The binder covers a compact, mostly greasy face of its target, built around a tight turn between two β-strands. A proline, an asparagine and a glycine form the turn, with a valine and an arginine leading in and a tryptophan leading out. Neighbouring strands extend the surface on one side, and a short helical stretch carrying an acidic residue borders it on the other. The target is a polyketide cyclase/dehydrase and lipid transport protein from Levilactobacillus, possibly only one domain of it, and the binder is an antibody Fv with a heavy and a light variable domain. Everything here is computed, not measured: the complexes are predicted structures, and each verdict on binding rests on how those predicted interfaces score. Residues are numbered sequentially along each chain.

Target sequence: MHQLLLTPERLSQWNPGIGTLTVRPNGWVITRSAPALNRYEILTVTATTRQVVYHSTEGRLTYLLRFDLTPQGGQTRVTEDLMLTRPVGRTLPLTLLAVNAKPAFQANLQRLAALLTKTVQ

Starting Fv, heavy then light: VH: DVQLQESGPSLVKPSQTLSLTCSVTGDSFTPVYWSWIRKFPGNRLEYMGFVRLYGIPYYNPSLKSRISITRDTSKNQYYLDLNSVTTEDTATYYCANLATGYWGQGTLVTVSA VL: DIVLTQSPATLSVTPGNSVSLSCRASQSVDRMLHWYQQKSHESPRLLIKYASTLESGIPSRFSGSGSGTDFTLSINSVETEDFGMYFCQQEESLHATFGGGTKLEIK

Predicted structure:
Amino acid sequence: MHQLLLTPERLSQWNPGIGTLTVRPNGWVITRSAPALNRYEILTVTATTRQVVYHSTEGRLTYLLRFDLTPQGGQTRVTEDLMLTRPVGRTLPLTLLAVNAKPAFQANLQRLAALLTKTVQ
Amino acid sequence: DVQLQESGPSLVKPSQTLSLTCSVTGDSFTPVYWSWIRKFPGNRLEYMGFVRLYGIPYYNPSLKSRISITRDTSKNQYYLDLNSVTTEDTATYYCANLATGYWGQGTLVTVSA
Amino acid sequence: DIVLTQSPATLSVTPGNSVSLSCRASQSVDRMLHWYQQKSHESPRLLIKYASTLESGIPSRFSGSGSGTDFTLSINSVETEDFGMYFCQQEESLHATFGGGTKLEIK
Repeated sequence: MHQLLLTPERLSQWNPGIGTLTVRPNGWVITRSAPALNRYEILTVTATTRQVVYHSTEGRLTYLLRFDLTPQGGQTRVTEDLMLTRPVGRTLPLTLLAVNAKPAFQANLQRLAALLTKTVQ
Repeated sequence: DVQLQESGPSLVKPSQTLSLTCSVTGDSFTPVYWSWIRKFPGNRLEYMGFVRLYGIPYYNPSLKSRISITRDTSKNQYYLDLNSVTTEDTATYYCANLATGYWGQGTLVTVSA
Repeated sequence: DIVLTQSPATLSVTPGNSVSLSCRASQSVDRMLHWYQQKSHESPRLLIKYASTLESGIPSRFSGSGSGTDFTLSINSVETEDFGMYFCQQEESLHATFGGGTKLEIK
């Protein structure tokens, strides 16, 4: 889990909406096909031993996505928190953007969980 | 606070290998990737490459036959090896995490006989 | 390699006045252009990322503009702490490159 989250090059394995993912010296450039709230974004990553935080900037939606990893009896509990950090514009409030964004992030988390149980060794 | 510190010899003879260590200290920060950058006399900066926690390191093509960037996560240390140095490799060497903007204070390495 | 040409090489300014520093790329780097400050005996400090995004903790008198090949760092009302070297850096390719720098000095 922790290693997979720290390897953004593998995002397409659990994020099917990614069109391109390109490594850069300061992070990763992600593009997506329409429809998508962020058709372009810059991803950077920070981490502790128990947390991984994705920082998305330079897209319409700026956000932090924090994964908390808790060991539980040989398994890992993963908790995902989404925080929208900047307004997309003045036409939509952040609460409405969160309603539209949360199902996509939850679906990706479910795919991540499925990927890991399929490959559990 | 996160602190980065480069260490290693300040003088290296031509044809030898320059070896530097970047030590990361501070709270439970786990670096995702680390870069090595050098500054030549005359203020020219050169990006040398990076290593990630997981994955193949990236090297500047002009250096790739001579450079190795490795890590030991249990020690929170990142290593630069530059083989077959010449006087043209005299520079101040920095380790950095470019995503967070943290840079070490730099270490001057002089290559001379 | 993508060459970044900074001008002027040296810029003398009286504190309180405003200045603009230029960075030109040999080919388009889109918005993948960053600005750093390096004072004497210090490590580089990130000021502006992706052409125009101000880094957290950097004073609002700094701003960046441009895209493609022409980029500008602006400092509104220069303060004495702003003197030093300024570098642009591109990350459009994995072969990141830096400009030659502009020295900002007191007039």

On the target, the turn is P25, N26 and G27, flanked by V23, R24 and W28; the neighbouring strands contribute Y40, I42 and the run from T44 to T48, and the helix contributes Q3, L6 and E9. In the starting design, heavy Y33 (CDR-H1) lies over the turn, heavy R52 (CDR-H2) forms a salt bridge with target E9, and heavy Y54 packs against Q3 and L6. The light chain approaches the turn from the other side, chiefly through its CDR-L3. Each mutant below is made from the working design, the best design reached so far, and is judged against it.

The first mutant carries one swap in CDR-L3, light E91→L: a better binder, by prediction. The glutamate packs on target P25 and N26, hydrogen-bonds to N26, and bonds to R24 through its backbone. The leucine keeps the packing but loses both bonds, while light Y50 gains a hydrogen bond to N26. A plausible reason is that an uncharged, greasy side chain suits the proline of the turn better than a carboxylate does. The leucine enters the working design.

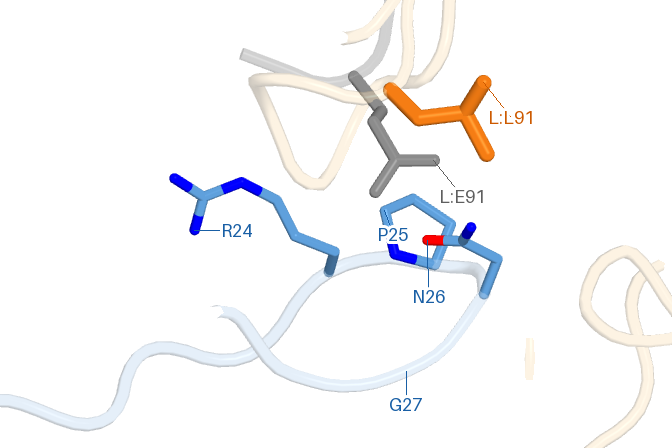
Light E91→L beside target R24, P25, N26 and G27, with the old side chain in gray, the new one in orange and the target's residues in blue. In every panel, a dashed line is a polar contact in that particular model; the discussion ignores those that don't recur across predictions.

The next mutant pairs heavy D27→Q in CDR-H1 with heavy L98→M in CDR-H3. The pair is likely, relative to the working design, to be neutral for binding the target. Position 27 has no steady contact with the target under either residue. At position 98, leucine and methionine both pack on P25 and N26. The two are greasy and similar in size, which probably explains why so little changes. The working design stays as it is.

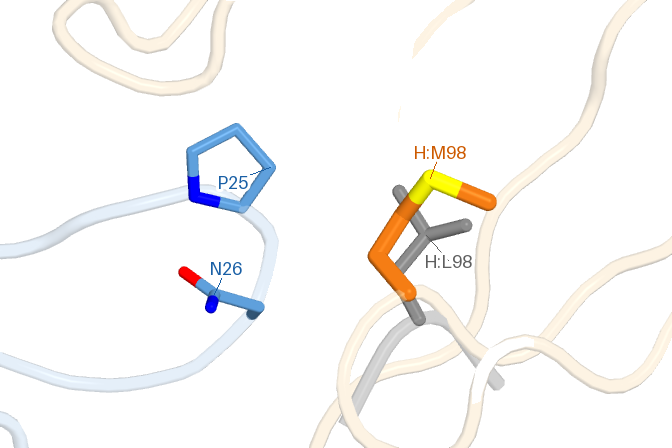
Heavy L98→M beside target P25 and N26.

Two swaps in CDR-H1 follow, heavy F29→L and heavy Y33→F. With both in the binder, the model expects a better binder than the working design. F29 only grazes target A47, whereas L29 packs along T46, A47, T48, Q51 and V53. Y33 packs on N26, G27 and W28; F33 keeps these and adds V23 and P25. Nearby, heavy V32 gains W28 and heavy L53 gains L6, though light L91 loses its packing on P25. Dropping the tyrosine's polar hydroxyl may suit the greasy surroundings of the turn, but the swaps arrive together and neither can claim the gain alone. Both are carried forward.

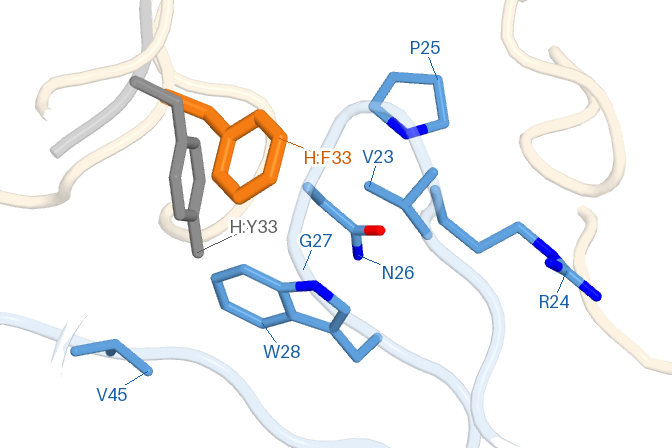
Heavy Y33→F beside target V23, R24, P25, N26, G27, W28 and V45.

The following mutant combines heavy S28→M in CDR-H1 with heavy Y54→L in CDR-H2. Predicted binding to the target under this pair is preserved, with no clear shift either way. M28 brushes A47 and T48 as lightly as S28 does. L54 still packs on Q3 and L6, so the helix accepts a greasy side chain there with or without an aromatic ring. The side chain of heavy R52 also gains a hydrogen bond to the backbone of L6, yet that brings no visible advance. Neither swap is kept.

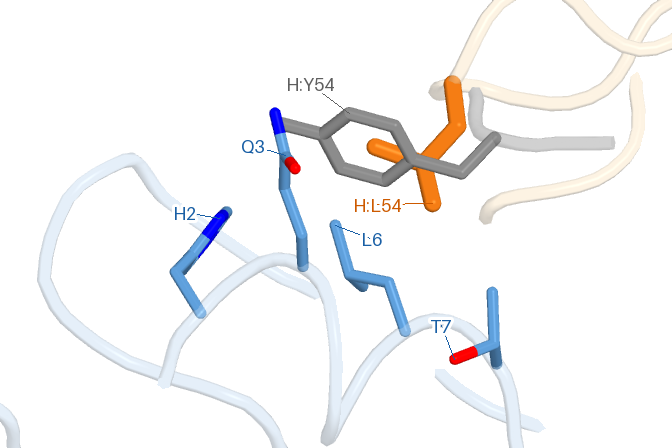
Heavy Y54→L beside target H2, Q3, L6 and T7.

Position 54 changes again in the next mutant, this time as heavy Y54→T, together with light R31→M in CDR-L1. Predicted binding by this variant surpasses that of the working design. The small threonine gives up Q3 and retains L6. Light M31 packs on Y40, as the arginine does, and adds E58. R52 again gains its bond to the backbone of L6, while heavy P31 loses T46. That bond also forms in the preceding mutant without a gain, so it is unlikely to be the whole explanation. The greasy methionine may simply suit the aromatic face of Y40 better than a charged arginine, but the pair is not separated. Both swaps join the working design.

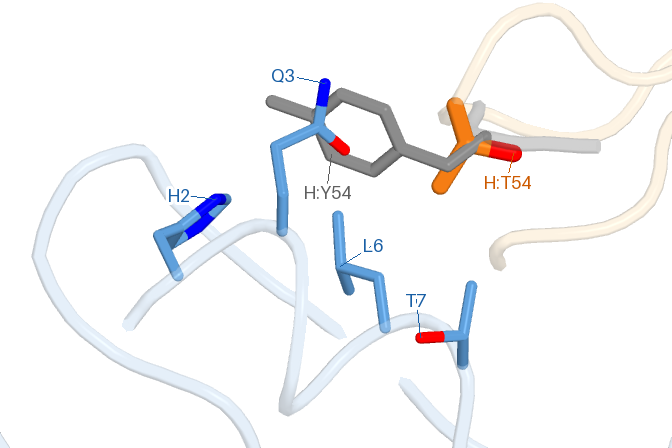
Heavy Y54→T beside target H2, Q3, L6 and T7.

A single swap in CDR-H1 comes next, heavy T30→S. The predicted call is no difference. Threonine and serine both hold the same backbone-to-backbone hydrogen bond with target A47, and since the side chain takes no part in it, a change this small plausibly matters little. A neighbouring backbone bond, between heavy V32 and target V45, does disappear, without a visible penalty. The threonine stays.

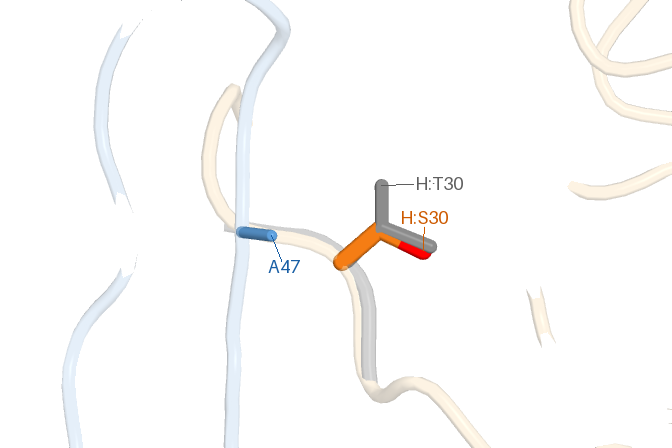
Heavy T30→S beside target A47.

Two light-chain swaps are then made together, D30→Y in CDR-L1 and L91→P in CDR-L3: a worse binder, by prediction. Y30 makes no steady contact with the target, and neither does D30. P91 packs on P25 and N26 just as L91 does. The visible losses lie next door, where heavy F33 lets go of N26 and light A96 lets go of P25. The contacts at the swapped positions therefore do not explain the result, and the blame cannot be divided between them. The working design is unchanged.

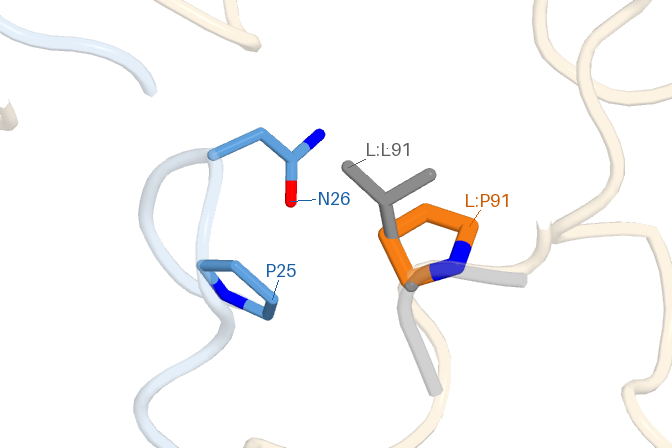
Light L91→P beside target P25 and N26.

The next mutant joins heavy F33→R in CDR-H1 to light L94→V in CDR-L3. The combination is likely, relative to the working design, to be strongly detrimental to binding the target. F33 packs on V23, P25, N26, G27 and W28; R33 keeps only G27 and W28, though its side chain gains a hydrogen bond to the backbone of R24. On the light chain, L94 packs on V23 and R24, while the shorter valine scarcely reaches V23 and P25. R52 also loses its bond to the backbone of L6. A charged side chain is probably a poor substitute for a phenyl ring over so greasy a patch, although the valine may share the cost. Neither swap is kept.

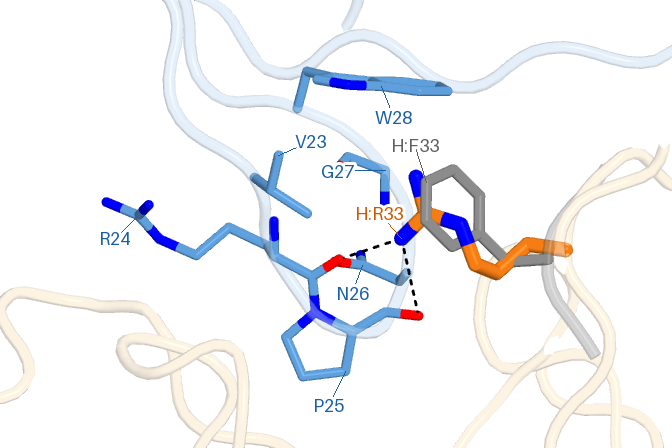
Heavy F33→R beside target V23, R24, P25, N26, G27 and W28.

Heavy T30→I and heavy R52→Y are tested next, one in CDR-H1 and one in CDR-H2. With both in the binder, the model expects a poorer binder than the working design. I30 preserves the backbone pairing with A47. Y52 keeps a side-chain bond to the backbone of L6 and packs on L6 and W28, but the salt bridge to E9 is gone. Heavy V32 also loses W28, and heavy T54 loses L6. The likeliest reason is that an uncharged tyrosine cannot answer the negative charge of E9. Both swaps are dropped.

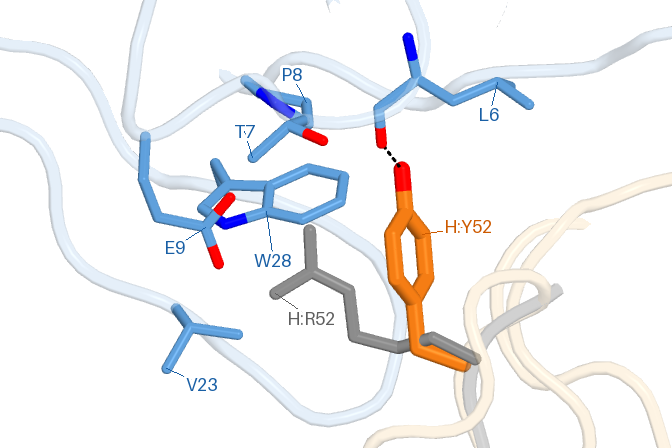
Heavy R52→Y beside target L6, T7, P8, E9, V23 and W28.

The mutant after this returns to the turn with heavy F33→L, accompanied by light L94→Y. Predicted binding to the target under the pair is impaired. L33 still packs on N26, G27 and W28 but gives up V23 and P25. Y94 merely skims V23, R24 and P25, where L94 packs on the first two. Heavy Y47 and F50 move onto P25 and V23 respectively, which evidently does not compensate, and light M32 loses R24 and V29. Leucine is smaller than phenylalanine and lacks its flat ring, so it may cover the turn less fully. The working design stands.

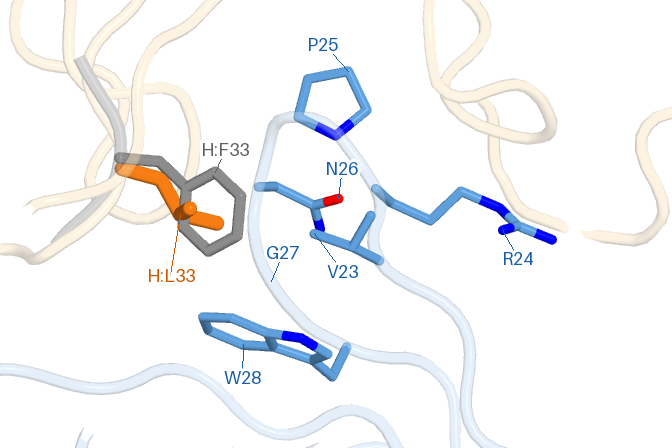
Heavy F33→L, made alongside light L94→Y, beside target V23, R24, P25, N26, G27 and W28.

Heavy F33→L appears again, now with light Y50→Q in CDR-L2. Predicted binding by this variant trails that of the working design. L33 once more loses V23 and P25. Q50 keeps its packing on I42 and E58 but not the hydrogen bond to N26 that Y50 makes, and light M31 loses both Y40 and E58. Heavy Y47 and L98 pick up P25. That two different partners accompany the same leucine and both mutants fall short points towards position 33, without proving it. Neither swap is retained.

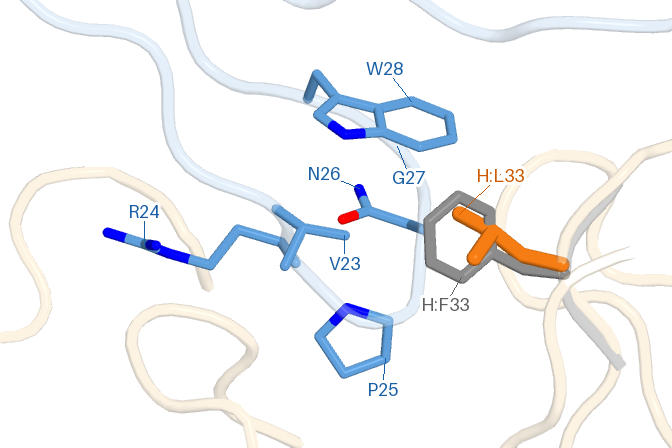
Heavy F33→L, made alongside light Y50→Q, beside target V23, R24, P25, N26, G27 and W28.

Both altered CDR-H1 positions change in the next mutant, heavy L29→F and heavy F33→H. The predicted call is no difference. F29 packs on T46, A47, T48 and V53, as L29 does, and also reaches Q51. H33 loses V23 but holds P25, N26, G27 and W28, and its side chain hydrogen-bonds to the backbone of R24, P25 and G27. Histidine is polar yet still aromatic, which may be why it serves here, although a gain at one position could mask a loss at the other. The leucine and phenylalanine remain.

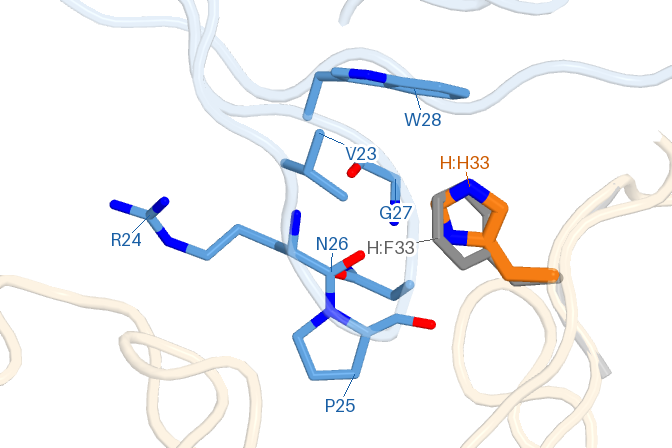
Heavy F33→H beside target V23, R24, P25, N26, G27 and W28.

Heavy T30→L, made alone, gives no change in binding, by prediction. The backbone pairing with A47 survives intact, and the larger, greasier side chain adds no listed contact. As with serine, the side chain at this position seems to matter little. The threonine is kept.

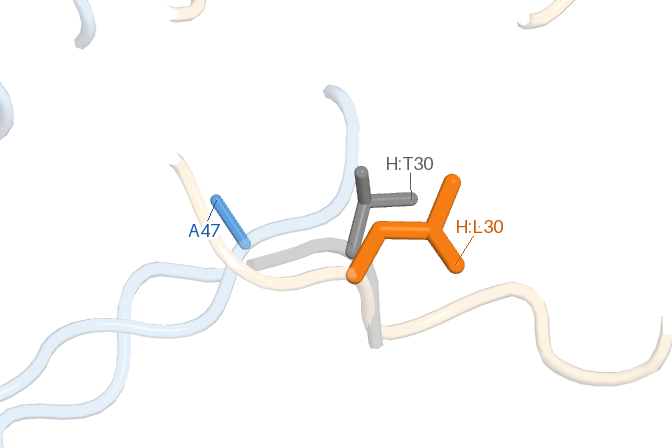
Heavy T30→L beside target A47.

The last mutant pairs heavy F50→W in CDR-H2 with light S93→Y in CDR-L3. The pair is likely, relative to the working design, to be detrimental to binding the target. W50 packs on P25 as F50 does, Y93 only skims R24 and P25, and R52 even gains packing on W28. The contacts show no loss that explains the decline; the added bulk of both residues may be hard to accommodate. Neither swap is adopted.

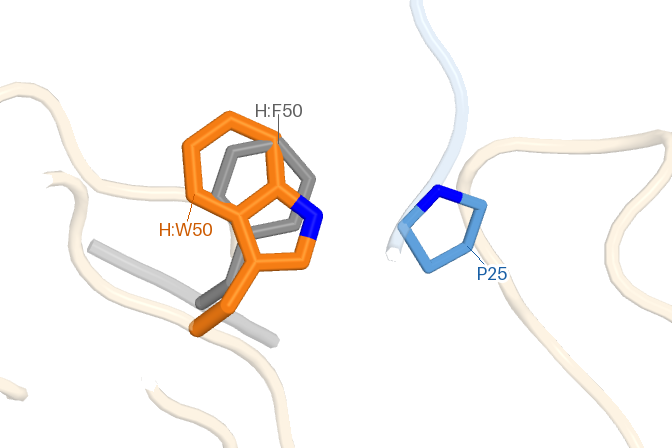
Heavy F50→W beside target P25.

The best design is therefore the one carrying heavy F29→L, Y33→F and Y54→T with light R31→M and E91→L. It is predicted to be a far better binder than the starting Fv, and its modelled interface is confident.

Final Fv, heavy then light: VH: DVQLQESGPSLVKPSQTLSLTCSVTGDSLTPVFWSWIRKFPGNRLEYMGFVRLTGIPYYNPSLKSRISITRDTSKNQYYLDLNSVTTEDTATYYCANLATGYWGQGTLVTVSA VL: DIVLTQSPATLSVTPGNSVSLSCRASQSVDMMLHWYQQKSHESPRLLIKYASTLESGIPSRFSGSGSGTDFTLSINSVETEDFGMYFCQQLESLHATFGGGTKLEIK

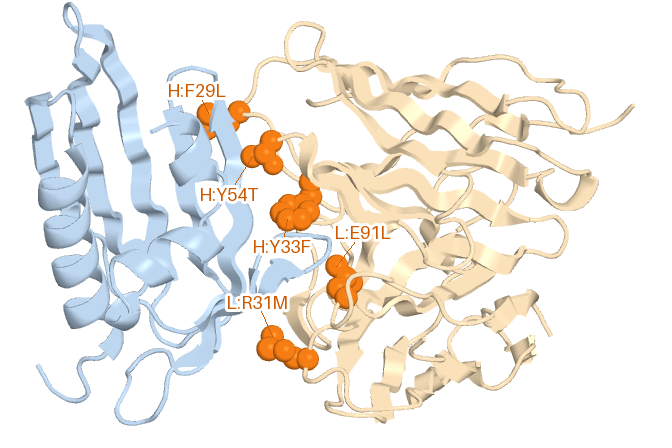
The whole final complex, with the target in pale blue, the binder in pale orange and the side chains that differ from the start as orange spheres.

What the predictions favor is, above all, an aromatic side chain at heavy 33, over the turn from V23 to W28. Phenylalanine serves well, histidine appears tolerable, and leucine or arginine appears in losing pairs, arginine in the worst of them. On the light-chain side of the turn, position 91 prefers leucine to glutamate, the clearest lesson because that swap stands alone; proline there is suspect. Leucine at light 94 and tyrosine at light 50 are best left in place, since every mutant that alters them declines, though always with a second swap present.

Towards the helix, heavy 52 wants a positive charge to meet E9, and heavy 54 can be small, with threonine enough to touch L6. Along the strands, a greasy residue suits heavy 29, and methionine at light 31 goes with a gain over arginine. Heavy 30 needs its backbone pairing with A47 more than any particular side chain. What to avoid is charge over the greasy turn, loss of the arginine facing E9 and, more tentatively, extra bulk at heavy 50 and light 93.